# Side-chain replacements in a minibinder against a YokE-like PH domain

The target was a YokE-like PH domain-containing protein from Entomoplasmataceae, possibly a single domain of it. Its site combined an exposed β-strand edge with a neighboring helix and the hydrophobic surface between them.

Target sequence: MSLVNTKEYKYLEKLLFENETIKASIVGEIESIAYLVAFTQSRLFLVKKQIDIFVEVQQFGLEEIFDIKINFVGDIFDVVLYVKDKPIIKIDYLEANISKDFSKKLFEAINLWINNI

Starting 67-residue minibinder: ERRRRRRYLSDGVDIEIEETDDRLTVHLRPKSDLPALFAYARALIRAFASGGREGARRMAEELVRQQ

The predicted pose of the binder on its target:
């Protein structure tokens, strides 16, 4: 499945600054709701995956994240983001195979952006 | 019968590694190198995808050595 063709990803691209690119994106669960999780050179985006035509987006500057904790258990991992003056963000059920595809798609997306500017 | 816990403090990113029988936890805290925070997290996830928990542990130790 190509995340770059989803409505969530396309909406996110409209929010980027002129020289800002998505470095990585992955699907995870936050409080049992699926999110597109993506980051750029400067910002982290959480885009709620839903069937509605409206797109719900949360964003944080990367400087607001002051800690990351990663828990590896069996074939899955969890990521805990500590955000200044905000509740922690725990992203659950990130599978090893999905993270491998995530890295591959990131490199492809970076190469596409680099080659088109 | 205790599991390994190690803390490494540096100028760029602090790394704390905690391992039990069934869990590896890596805590990353940036000091002066915010891009490294996300690069380290990405490297750990890639290593996990390739070599499971053992792969992630080896990557965490490599990141410590590189600082």
């Amino acid at each position: 499945m190509s995340l770059v063709n989803t409505k969530e990803y396309k909406y996110l691209e409209k929010l980027l600054f002129e020289n800002e690119t998505i470095k990585a994106s992955i699907v995870g669960e936050i409080e049992s709701i699926a999110y597109l999780v993506a980051f750029t050179q400067s910002r982290l985006f959480l885009v709620k995956k839903q069937i509605d035509i409206f797109v719900e987006v949360q964003q944080f500057g990367l400087e607001e994240i002051f800690d990351i904790k990663i828990n590896f258990v069996g074939d899955i991992f969890d990521v805990v983001l500590y955000v200044k003056d905000k509740p922690i963000i725990k992203i659950d059920y990130l599978e090893a195979n999905i993270s491998k595809d995530f890295s591959k798609k990131l490199f492809e997306a970076i190469n596409l952006w680099i080659n088109n500017i | 019968e205790r599991r390994r816990r190690r803390r490494y403090l540096s100028d760029g990113v602090d790394i704390e590694i905690e391992e039990t029988d069934d869990r590896l936890t890596v805590h990353l805290r940036p000091k002066s190198d915010l891009p490294a925070l996300f690069a380290y997290a990405r490297a750990l996830i890639r290593a996990f995808a390739s070599g499971g928990r053992e792969g992630a542990r080896r990557m965490a130790e490599e990141l410590v050595r590189q600082q």

Nothing here was measured; all structures and binding outcomes were computational predictions.

Initially, the binder's third strand paired with the target's edge, with backbone hydrogen bonds from Leu24, Val26 and Leu28 to target Phe72, Ile70 and Ile68. The binder's first helix lay alongside. Each round began from the best design so far, called the parent.

## Round 1: Leu24→Ile/Leu28→Ile

The predicted verdict on Leu24→Ile/Leu28→Ile was detrimental. Both positions kept their backbone hydrogen bonds, but position 24 stopped packing against target Phe72. Isoleucine branches closer to the backbone and may have fitted less well, though neither replacement was tested alone. The parent stayed.

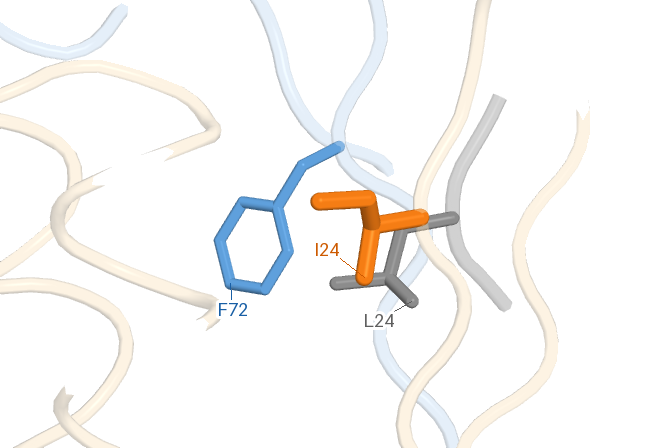
Leu24→Ile beside target Phe72, with the old side chain gray, the new one orange and the target blue. Dashes in these pictures mark polar contacts in a single prediction; the text follows the consensus of the predictions, so the two can differ.

## Round 2: Arg23→Tyr/His27→Tyr/Leu28→Ser

As I read the prediction, Arg23→Tyr/His27→Tyr/Leu28→Ser was a large loss for binding. In the parent, Arg23 rested on target Val73, while His27 contacted target Asp67 and Lys69. The variant could not be placed reliably and was dropped. Shrinking Leu28 to a polar serine perhaps undermined the strand.

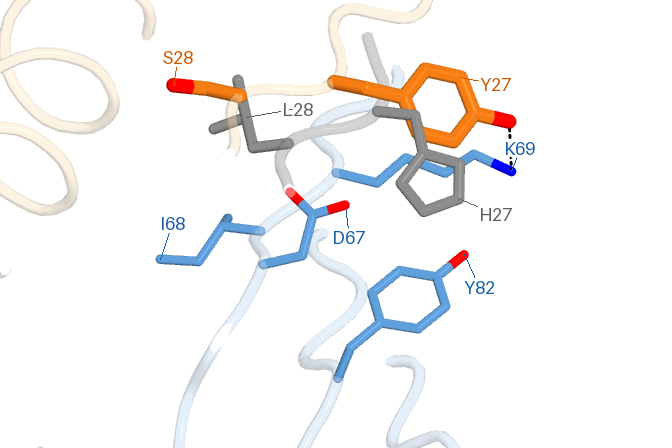
His27→Tyr/Leu28→Ser with target Asp67, Ile68, Lys69 and Tyr82.

## Round 3: Leu24→Ile/Ile45→Thr/Ala49→Val

Placed in the parent, Leu24→Ile/Ile45→Thr/Ala49→Val seemed strongly unfavorable to modelled binding. The original residues had met target Phe72, Phe77, and Ala96 and Lys100, respectively. No dependable pose emerged, so added polarity at 45 and crowding at 49 were only possible explanations. The parent was retained.

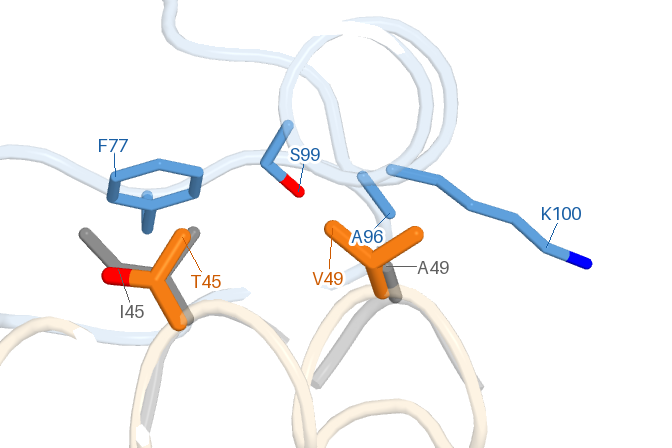
Ile45→Thr/Ala49→Val laid onto the earlier pose, with target Phe77, Ala96, Ser99 and Lys100.

## Round 4: Phe38→Leu

For Phe38→Leu, predicted binding deteriorated sharply relative to the parent. The phenylalanine had leaned on target Ile65 and Ile68, whereas leucine met Ile110 instead. The ring was kept, having apparently anchored this end of the binder's helix near the target strand.

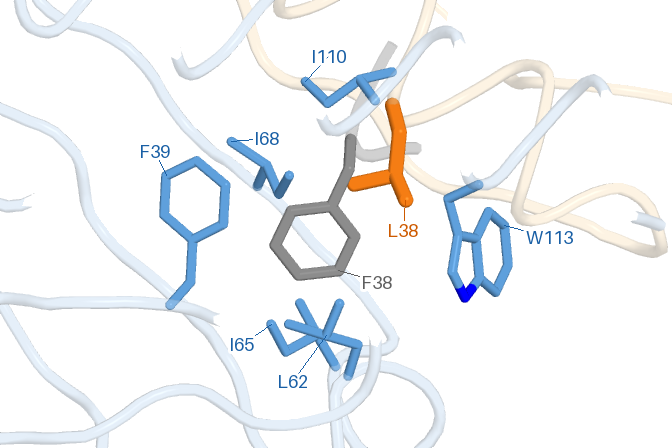
Phe38→Leu among target residues including Ile65, Ile68 and Ile110.

## Round 5: Leu37→Phe/Arg46→Phe/Ala56→Met

With Leu37→Phe/Arg46→Phe/Ala56→Met introduced, computed affinity fell steeply. Binder Leu37 had sat against target Ile68 and Ala56 against target Phe72, while Arg46 only grazed target Phe107. Extra bulk may have overfilled the packed positions, but there was no trustworthy pose to check. All three were discarded.

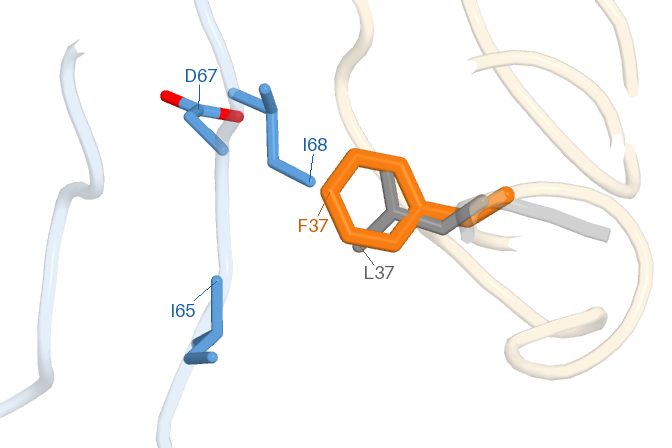
Leu37→Phe laid onto the earlier pose, with target Ile65, Asp67 and Ile68.

## Round 6: Arg23→Ser/Leu34→Arg

The binder bearing Arg23→Ser/Leu34→Arg was predicted to stick better than the parent. Leu34 had hardly reached target Glu63 and Ile65, but arginine hydrogen-bonded to both their backbones and lay against target Phe66 and Ile114. Its long stem and hydrogen-donating tip suit backbone carbonyls beside a greasy patch. Ser23 largely gave up contact with target Val73, so Arg34 looked the likelier contributor, although it was not isolated. Both were carried forward.

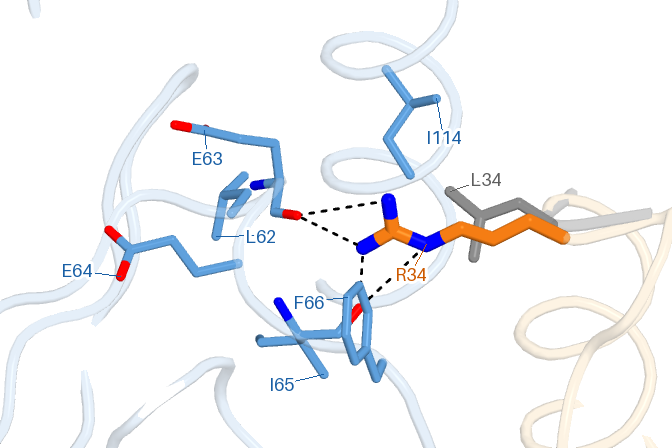
Leu34→Arg, with the old binder laid onto the new pose, near target Glu63, Ile65, Phe66 and Ile114.

## Round 7: Leu28→Val/Leu37→Val/Ala56→Val

The computed verdict on Leu28→Val/Leu37→Val/Ala56→Val was severely detrimental. Positions 28 and 37 still engaged target Ile68, but Val56 only brushed target Phe72. The binder shifted, bringing its Val26 onto that ring while losing Arg34's hydrogen bonds to the target backbone and Pro30's contact with target Asp67. Altered packing apparently disturbed contacts elsewhere, and the parent stayed.

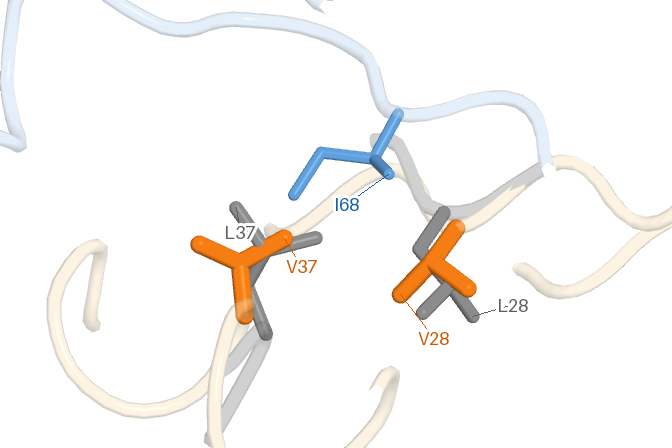
Leu28→Val/Leu37→Val near target Ile68, with the old binder laid onto the new pose.

## Round 8: Phe48→Trp

The way I saw it, Phe48→Trp was a major loss for predicted binding. Phe48 had nestled among target Phe72, Asp75, Ile76, Phe77 and Ala96. Tryptophan yielded no convincing complex, suggesting that its larger ring did not fit there. Phenylalanine was retained.

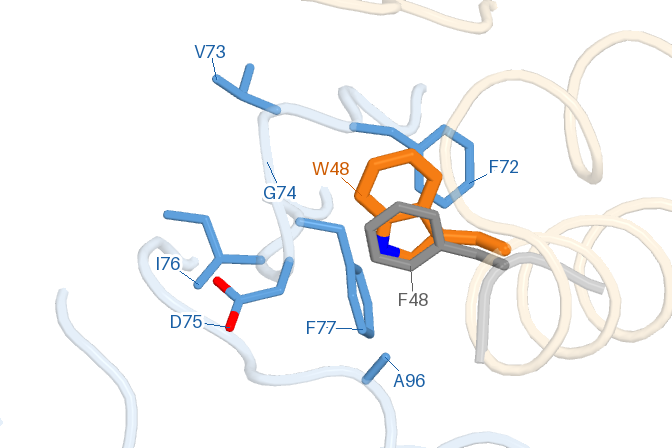
Phe48→Trp laid onto the earlier pose, with target Phe72, Asp75, Ile76, Phe77 and Ala96.

## Round 9: His27→Lys/Arg34→Trp/Ala41→Gln

It seemed that His27→Lys/Arg34→Trp/Ala41→Gln was highly unfavorable to computed binding. Lysine would have put a like charge beside target Lys69, tryptophan could hardly reproduce Arg34's hydrogen bonding, and glutamine may have crowded target Ile68 and Phe107. The pose was too uncertain to separate these possibilities, and none of the replacements was kept.

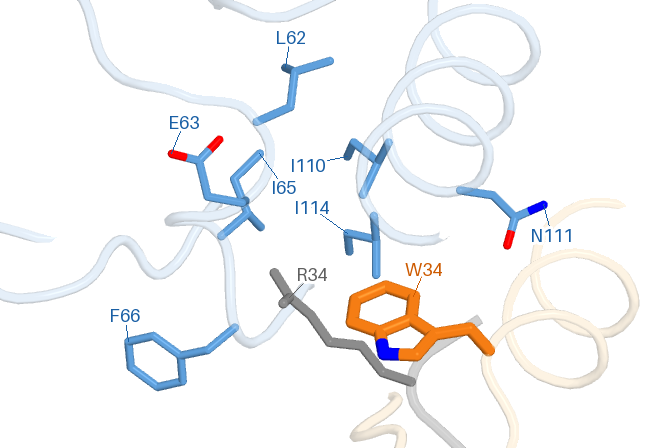
Arg34→Trp with target residues including Glu63, Ile65, Phe66 and Ile114.

## Round 10: Arg2→Pro

Relative to the parent, modelled binding deteriorated with Arg2→Pro. Neither residue at this loop position touched the target consistently, and binder Arg42 even gained packing against target Phe107. The contacts did not explain the result. Arg2 stayed.

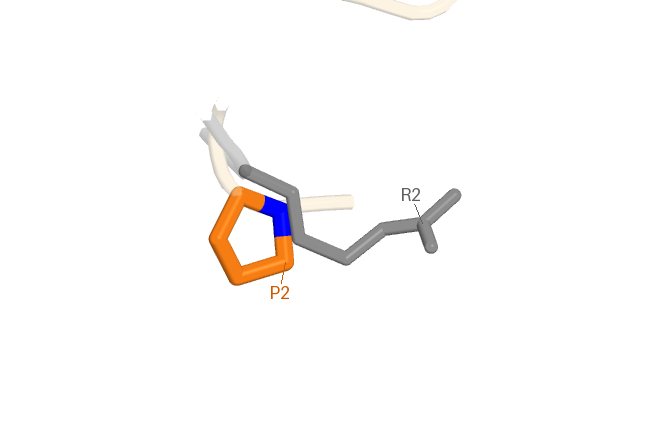
Arg2→Pro, with no target residue near enough to draw.

## Round 11: Pro35→Arg/Arg46→Asp/Arg53→Leu

With Pro35→Arg/Arg46→Asp/Arg53→Leu introduced, predicted affinity rose. Arg46 had lacked a steady partner, whereas Asp46 formed a salt bridge with target Lys104. Arg35 skimmed target Asn111, as proline had, and also Asn115, while Leu53 preserved contact with target Phe72.

Elsewhere, binder Arg34 and Leu44 gained packing against target Glu63 and Phe72, while binder Ala41 and Ile45 lost theirs with target Ile68 and Ser103. Charge matching was a plausible cause, but the three replacements came together, and all entered the new parent.

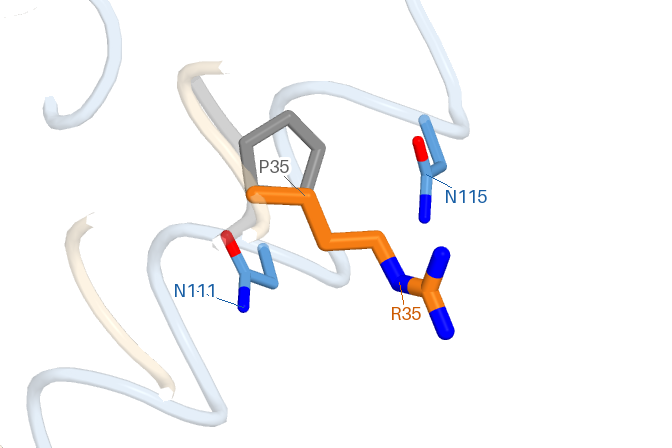
Pro35→Arg with target Asn111 and Asn115.

## Round 12: Phe38→Leu

The binder bearing Phe38→Leu was expected to hold the target better than the parent. By now Phe38 contacted target Phe107, Ile110 and Asn111 as well as Ile68. Leucine kept the helix contacts, released Ile68, and was carried forward.

The same replacement had been strongly disfavored in round 4. Perhaps Arg34 now secured this end, letting a smaller side chain settle against the target helix. Whatever the cause, the effect depended on the surrounding sequence.

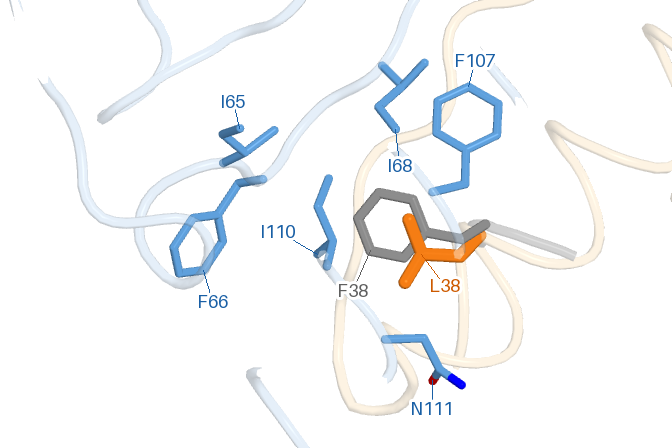
Phe38→Leu with target residues including Ile68, Phe107, Ile110 and Asn111.

## Round 13: His27→Val/Arg42→Ser

His27→Val/Arg42→Ser came out as inconsequential in the prediction. Val27 still touched target Lys69 but lost Tyr82 and the hydrogen bond to Asp67. Ser42 only grazed target Lys104, where arginine had packed. Those contacts appeared dispensable, but the parent stayed.

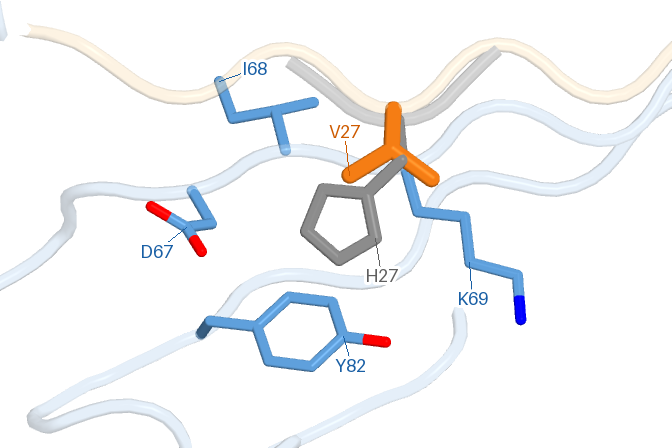
His27→Val with target Asp67, Ile68, Lys69 and Tyr82.

## Round 14: Asp22→Glu/Arg42→Ser

To my eye, Asp22→Glu/Arg42→Ser was a non-event for modelled binding. Glu22 turned a glancing contact into a backbone hydrogen bond with target Gly74, while Ser42 again loosened contact with target Lys104. The effects were either small or offsetting, and neither replacement was adopted.

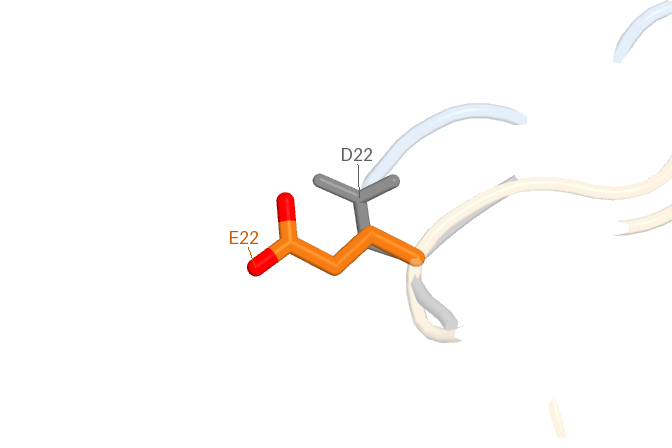
Asp22→Glu, with no target residue close enough to be drawn.

## Round 15: Phe48→Leu

In the parent, Phe48→Leu appeared inconsequential for predicted binding. Leucine retained target Phe72 and Phe77 but released Asp75 and Ile76, and binder Leu53 came off target Phe72. Covering the two aromatic rings was probably this position's main job. Phe48 remained.

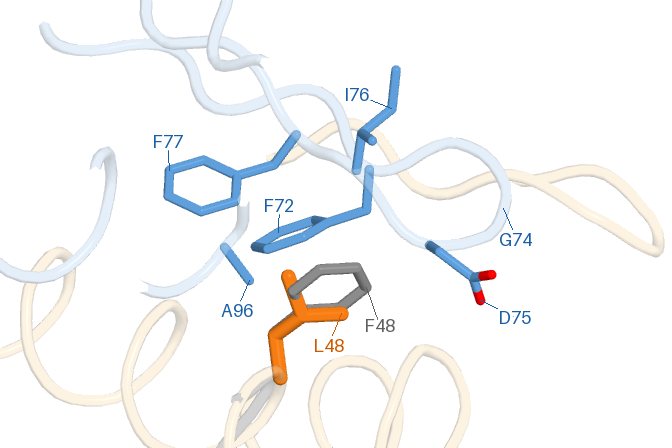
Phe48→Leu with target residues including Phe72, Asp75, Ile76 and Phe77.

## Round 16: Leu37→Met/Arg42→Ser/Glu54→Asp

For Leu37→Met/Arg42→Ser/Glu54→Asp, computed binding persisted about unchanged. Flexible Met37 reached target Phe66 and Asp67 in addition to Ile68. Binder Asp46 packed against target Lys104 as position 42 withdrew, and position 54 had no steady contact either way. The parent was kept.

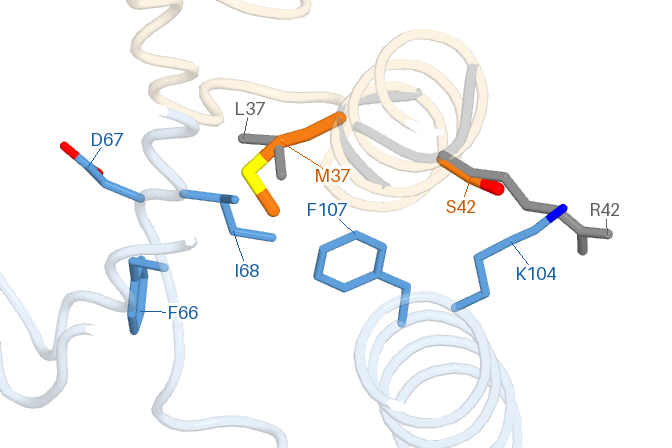
Leu37→Met/Arg42→Ser with target Phe66, Asp67, Ile68, Lys104 and Phe107.

## Round 17: Leu37→Met/Arg42→Ser

With Leu37→Met/Arg42→Ser introduced, predicted affinity held steady. The contacts matched round 16, indicating that Glu54→Asp had mattered little. Methionine's wider reach brought no net gain alongside Ser42, so the pair was not adopted.

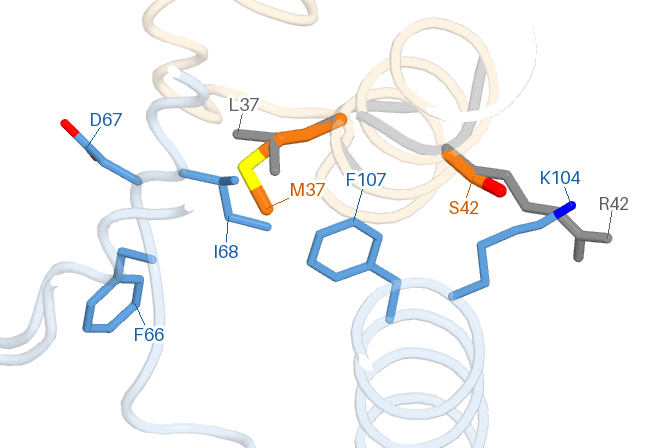
Leu37→Met/Arg42→Ser beside target Phe66, Asp67, Ile68, Lys104 and Phe107.

## The resulting design and what the target favored

The best design came from round 12 and was predicted to bind far better than the start, with a confidently modelled interface. It carried Arg23→Ser/Leu34→Arg/Pro35→Arg/Phe38→Leu/Arg46→Asp/Arg53→Leu.

Its sequence: ERRRRRRYLSDGVDIEIEETDDSLTVHLRPKSDRRALLAYARALIDAFASGGLEGARRMAEELVRQQ

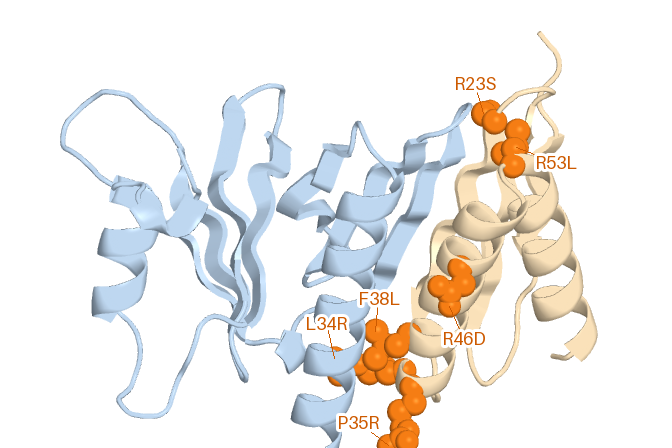
The whole final complex, target pale blue and binder pale orange, with side chains that differ from the start as orange spheres.

The predictions favored a binder strand paired through positions 24, 26 and 28 with the target's edge, backed by hydrophobic side chains at 37, 44, 45 and 48 covering target Ile68, Ile70, Phe72 and Phe77. Phenylalanine or leucine served at 48, and leucine or methionine at 37. Around that core, the favored combinations placed Arg34 against the target backbone at Glu63 and Ile65, and Asp46 opposite target Lys104. Leu38 against the target helix was preferred only after the other replacements were present. Binder positions 22, 27 and 42 allowed some variation.

The predictions argued against tryptophan at 48. They also disfavored combinations that swapped the strand leucines for β-branched or small polar residues, removed Arg34, made position 45 polar, or enlarged the alanines at 41, 49 and 56, though blame within those combinations remained unresolved.